# Interface mutations in an antibody Fv directed at RecU

The binder covers a surface of the bacterial Holliday junction resolvase RecU where strands and glycine-containing loops meet flanking helices. All structures and binding effects described here come from computation rather than measurement.

Target sequence: MTVWKSHGLRGDALESLLLKTHDYYRSKQLARIDKIHVPVKVVELDERGMITKAYFEKKSTIDFQGVIQGVGVAFEAKETHQKNLPLYNIHEHQVEFMRDIDAQGGLTFIIVHFKFNDTYFLIPYEVVRDYYYGKTRKSIPYSAMNAQYKIELTAMGVLNYLPALNNYVREKMKEQKK

Starting Fv: VH: QVQLQESGPGLVKPSETLSLTCTVSGFILKYSNLHWVRQAPGKGLEWLGVIFFGGLTNYNTPFTSRLTISVDTSKNQFSLKLSSVTAADTAVYYCARNFYFGLAHWGQGTLVTVSS VL: EIVLTQSPDFQSVTPKEKVTITCRASQSIDSYLHWYQQKPDQSPKLLIKHAEFLQSGIPSRFSGSGSGTDFTLTINSLEAEDAATYYCQQGFLLPFTFGQGTKLEIK

Numbering is sequential along each chain. Binder residues carry the prefix VH or VL, and unprefixed residues belong to RecU. Each design is compared with the parent sequence, the best one so far.

## VH F27T and VL F92Q

VH Phe27 grazes Gln104, while VL Phe92 rests against Leu30 and Gln69. These mutations greatly weaken predicted affinity. No reliable pose emerges, so the cause is uncertain, though losing two aromatic rings may cost packing or loop support.

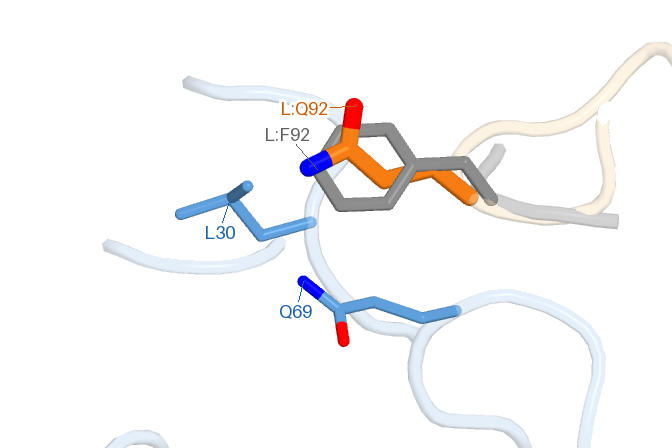
VL F92Q beside Leu30 and Gln69, with the old side chain gray, the new one orange and target residues blue. The close-ups each come from a single predicted structure, whose polar contacts are dashed; the discussion ignores those that don't recur across predictions.

## VH F99Y and F101I

In CDR-H3, VH Phe99 lies against Gln104 and Gly105, and VH Phe101 against Val71, Val169 and Met173. For this variant, computed affinity improves greatly, and it becomes the parent sequence. Both replacements keep those partners, and VL Lys49 gains a hydrogen bond to Gln176. Isoleucine may fit the aliphatic patch better, but neither mutation is tested alone.

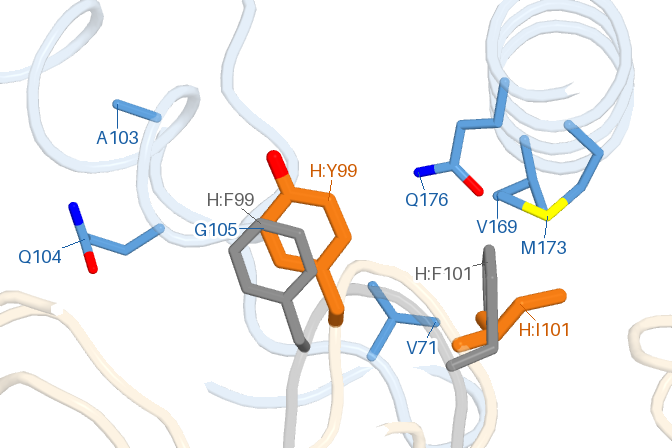
VH F99Y and F101I with Val71, Gln104, Gly105, Val169 and Met173.

## VH R97S

VH Arg97 of CDR-H3 hydrogen-bonds to Gln104. Modelling indicates severely impaired binding. Serine makes no stable target contact and is probably too short to reach the glutamine.

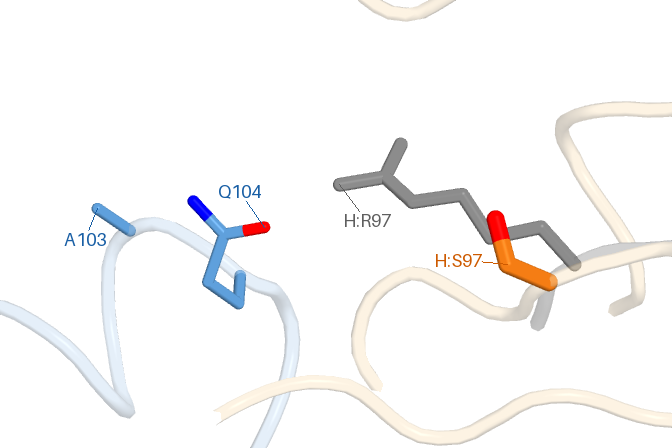
VH R97S near Ala103 and Gln104.

## VL H50K

VL His50 of CDR-L2 sits against the helical residues Val169 and Met173. The predicted result is much poorer binding. Lysine retains only Val169, and contacts elsewhere with Gly66, Val67 and Gly72 disappear. A flexible, charged chain may substitute poorly for the compact ring.

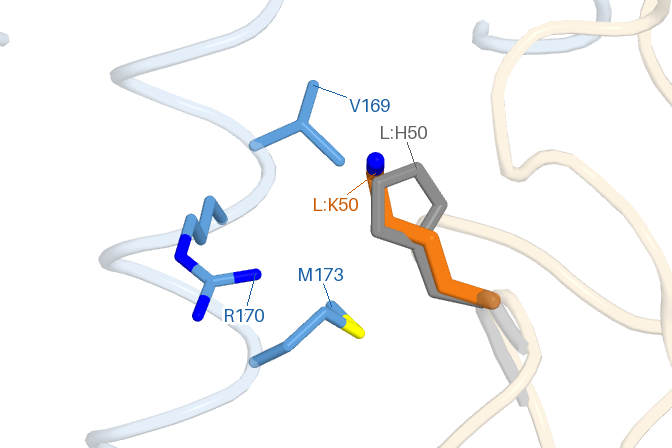
VL H50K with Val169, Arg170 and Met173.

## VH N33M and N58I

VH Asn33 of CDR-H1 brushes Gly72, and VH Asn58 of CDR-H2 has no persistent partner. The expected consequence for complex formation is a gain, and both mutations are carried forward. Methionine meets Val67 and Val71, isoleucine meets Arg32 and Val67, and VL Glu52 gains a salt bridge to Arg170. Together, the nonpolar side chains probably cover the valines better than asparagines do.

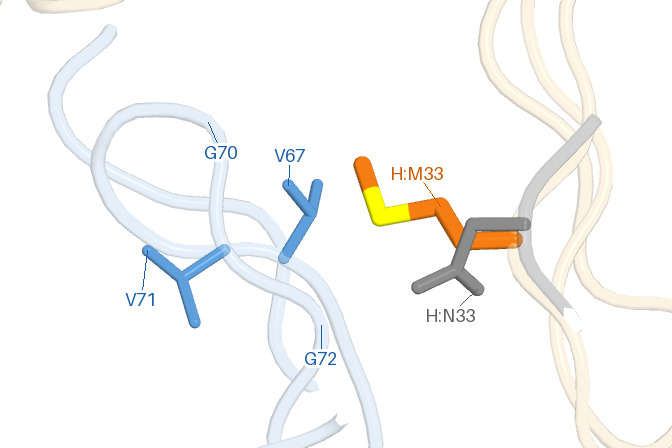
VH N33M with Val67, Gly70, Val71 and Gly72.

## VL S31R and Y32L

In CDR-L1, VL Ser31 just reaches Arg170, while VL Tyr32 contacts Gln69 and hydrogen-bonds to Asn166. The pair leaves predicted affinity about as it is and is not retained. Leucine keeps only Gln69, and the new arginine lies near the similarly charged Arg170. Added packing of VL Phe96 against Val67 may offset these apparent costs.

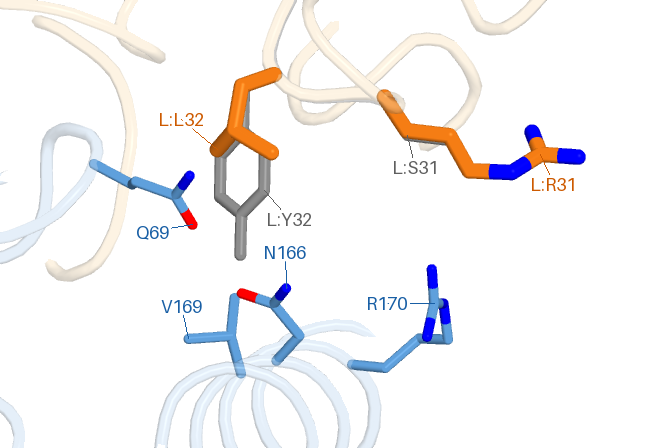
VL S31R and Y32L with Gln69, Asn166 and Arg170.

## VH Y31D and N98D

VH Tyr31 covers a helix at Phe97, Asp100, Ile101 and Gln104, while VH Asn98 lightly touches Gly70 and Gln104. For this design, computed affinity declines sharply. The pose is too uncertain to assign contacts. Losing the ring, placing a negative charge near Asp100 and burying a carboxylate are all possible causes.

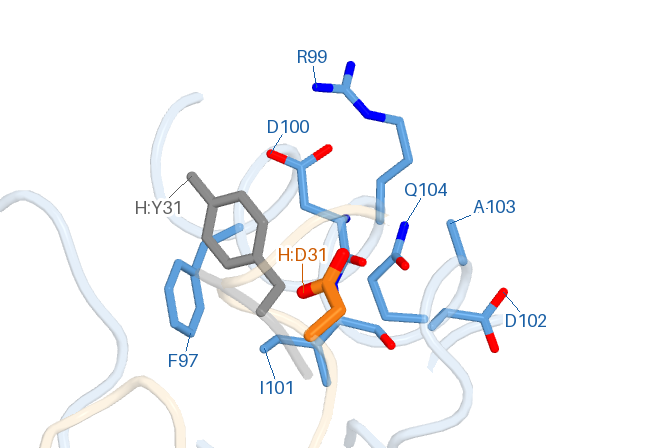
VH Y31D superimposed on the parent pose, with Phe97, Asp100, Ile101 and Gln104.

## VL H50D

VL His50 now makes only marginal contact with Val169, Arg170 and Met173. The model reports strongly impaired binding. Aspartate forms a salt bridge with Arg170, so the contacts do not explain the loss. Since lysine also fares badly, the position may prefer a largely neutral ring to either charge.

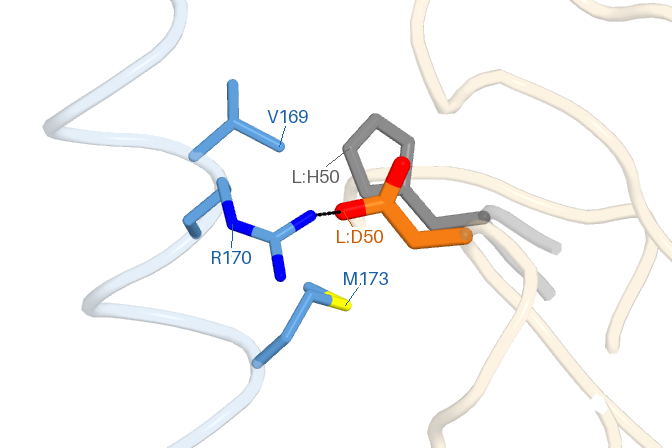
VL H50D with Val169, Arg170 and Met173.

## VL G91T

VL Gly91 of CDR-L3 shares a backbone hydrogen bond with Gly70. The outcome is much improved predicted binding, and this design becomes the parent sequence. Threonine hydrogen-bonds to the Gln69 backbone and lies against Gly70, which VH Met33 now also reaches. A small side chain plausibly fills space beside this target loop while preserving polar pairing.

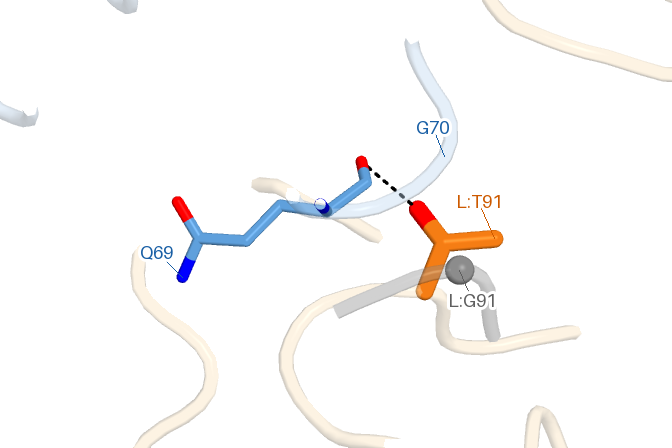
VL G91T beside Gln69 and Gly70.

## VL L94D

VL Leu94 of CDR-L3 pairs with Gln29 backbone to backbone. The mutation makes essentially no difference to modelled complex formation and is not kept. Aspartate preserves that bond and adds packing against Gln29, consistent with a position that acts mainly through its backbone.

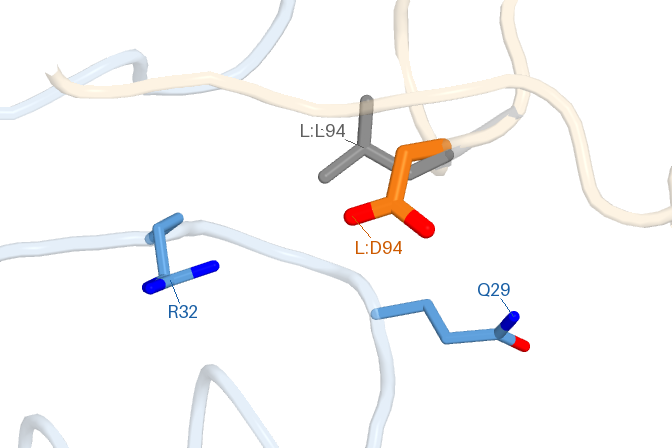
VL L94D near Gln29 and Arg32.

## VH N98M and VL L93F

VH Asn98 now hydrogen-bonds to the Gly70 backbone, and VL Leu93 contacts Gln29 and Leu30. These mutations weaken predicted affinity. Methionine touches Gly70 without the bond, VH Met33 loses Gly70 and Val71, and phenylalanine keeps the leucine's partners. The lost hydrogen bond is a plausible cause, although the two effects cannot be separated.

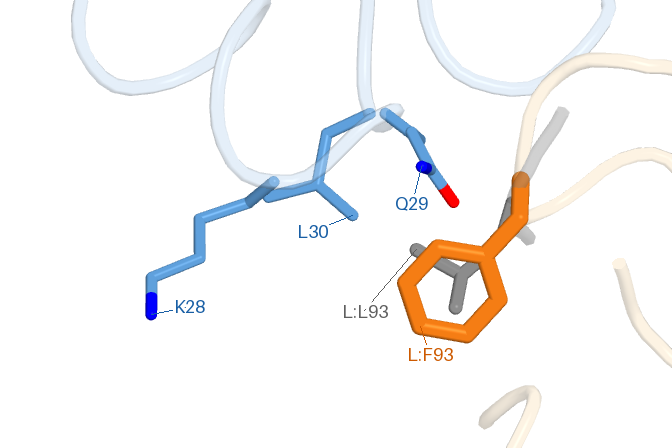
VL L93F with Lys28, Gln29 and Leu30.

## VL S31D

VL Ser31 sits at the edge of contact with Arg170. For this variant, computed affinity holds steady, and the parent sequence stands. Aspartate adds a salt bridge to Arg170 and a hydrogen bond to Asn166, which may only repay the cost of removing water from the charged groups.

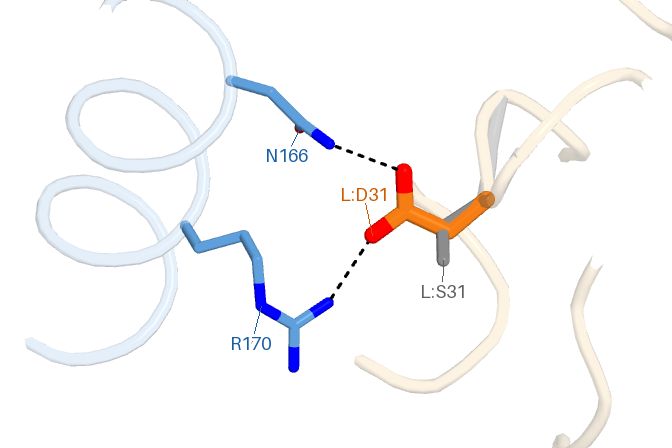
VL S31D with Asn166 and Arg170.

## VH Y99F and Y100R

VH Tyr99 rests on Gln104 and Gly105. VH Tyr100 hydrogen-bonds to Asp102, Lys172 and the Gly105 backbone, and also touches Gly106, Leu107, Met173 and Gln176. Modelling shows essentially unaltered binding, and neither mutation is adopted. Phenylalanine keeps the same partners. Arginine preserves the Gly105 bond and forms a salt bridge with Asp102, perhaps balancing reduced packing and repulsion from Lys172.

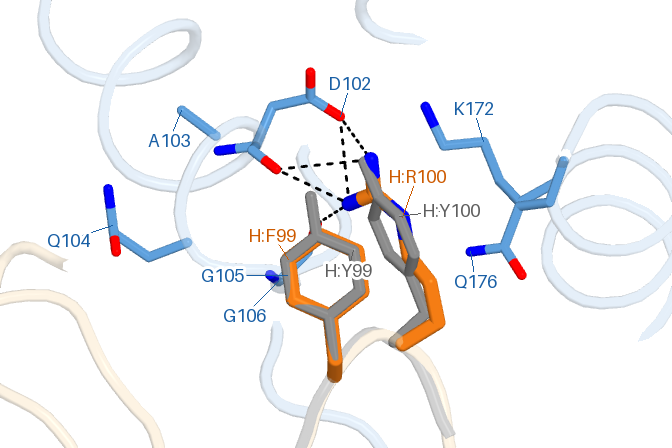
VH Y99F and Y100R with Asp102, Gln104, Gly105 and Lys172.

## VH F52D and VL F92Y

VH Phe52 of CDR-H2 covers Gly66, Gly72 and Val73, while VL Phe92 contacts Leu30 and Gln69. On balance, predicted binding is unaffected, and the parent sequence remains. Tyrosine reproduces the old contacts, including a backbone hydrogen bond to Gln69, whereas aspartate scarcely reaches the target. VH Phe53 takes over Gly72 and Val73, which may compensate.

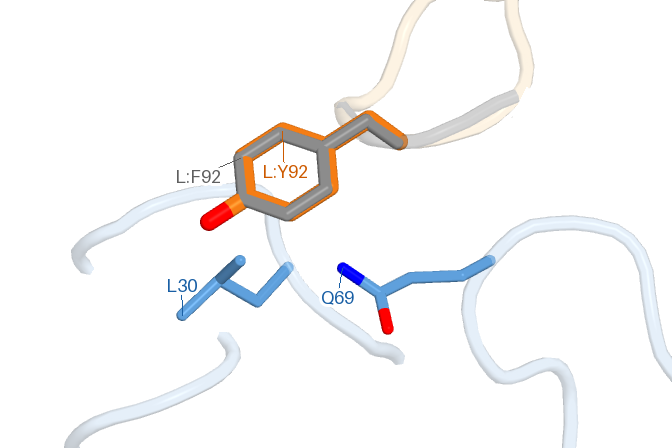
VL F92Y beside Leu30 and Gln69.

## VH F52T

Here VH Phe52, lying over Gly66, Gly72 and Val73, is changed alone. The computed effect on complex formation is negligible, and the mutation is set aside. Threonine contacts Val67, while VH Met33 and VH Phe53 again cover part of the vacated surface. Both replacements suggest that neighbours can stand in for this ring.

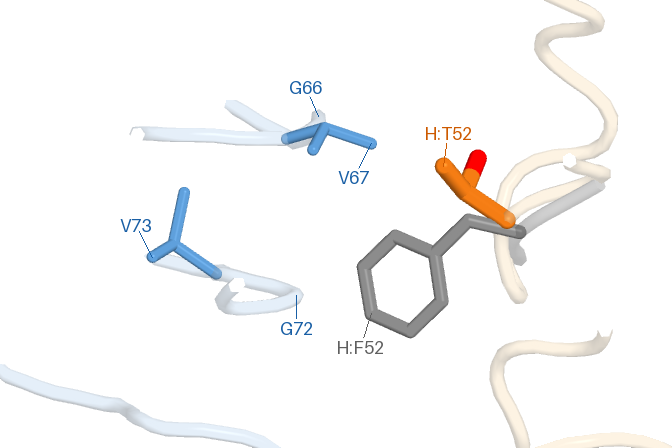
VH F52T with Gly66, Val67, Gly72 and Val73.

## VH Y99Q

VH Tyr99 lies against Gln104 and Gly105. The mutation leaves expected affinity roughly unchanged and is not carried forward. Glutamine only skims Gly105 and Gln176, while VH Arg97 gains a hydrogen bond to the Gln104 backbone. An aromatic ring therefore seems dispensable here.

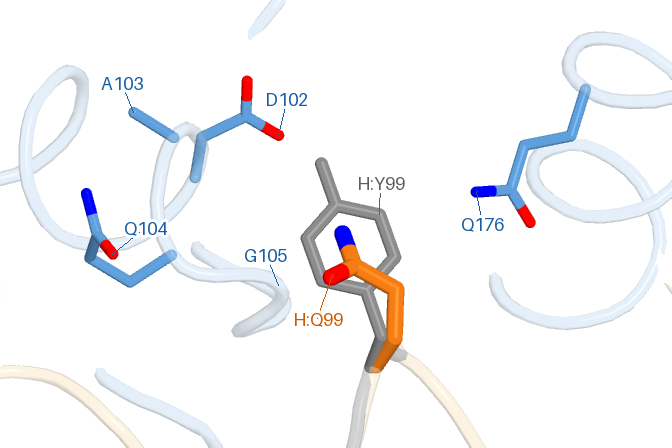
VH Y99Q with Gln104, Gly105 and Gln176.

## The resulting sequence and its interface

The best design combines VH N33M, N58I, F99Y and F101I with VL G91T. Its predicted binding is far better than that of the starting Fv, and its interface is modelled with confidence.

Final Fv: VH: QVQLQESGPGLVKPSETLSLTCTVSGFILKYSMLHWVRQAPGKGLEWLGVIFFGGLTIYNTPFTSRLTISVDTSKNQFSLKLSSVTAADTAVYYCARNYYIGLAHWGQGTLVTVSS VL: EIVLTQSPDFQSVTPKEKVTITCRASQSIDSYLHWYQQKPDQSPKLLIKHAEFLQSGIPSRFSGSGSGTDFTLTINSLEAEDAATYYCQQTFLLPFTFGQGTKLEIK

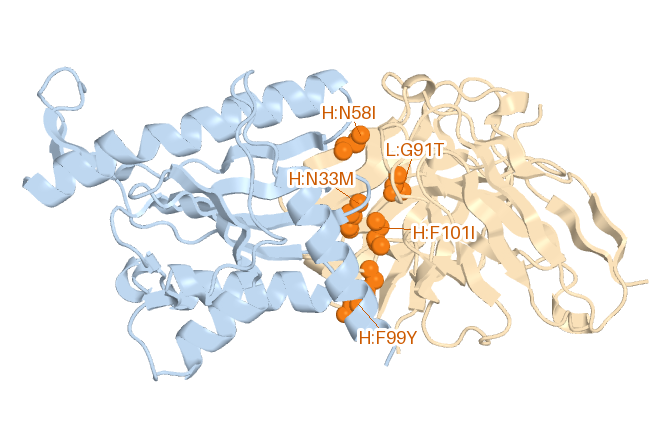
The final complex, with RecU pale blue, the Fv pale orange and side chains differing from the start as orange spheres.

The predictions favor aliphatic side chains over the target's nonpolar surface: methionine at VH 33 and isoleucine at VH 58 around Val67, and isoleucine at VH 101 against Val71, Val169 and Met173, although each enters as part of a pair. They also favor well-placed hydrogen bonds, from VH Arg97 to Gln104, from VL Thr91 to the Gln69 backbone and possibly from VH Asn98 to Gly70. VH Tyr100 makes extensive contacts, yet arginine is tolerated there alongside VH Y99F. VH 52, VH 99, VL 31 and VL 94 accept varied chemistry.

Evidence from paired mutations tentatively supports keeping aromatic rings at VH 27, VH 31 and VL 92. The predictions argue against shortening VH Arg97, replacing VL His50 with either charge, or assuming that an added salt bridge will strengthen binding.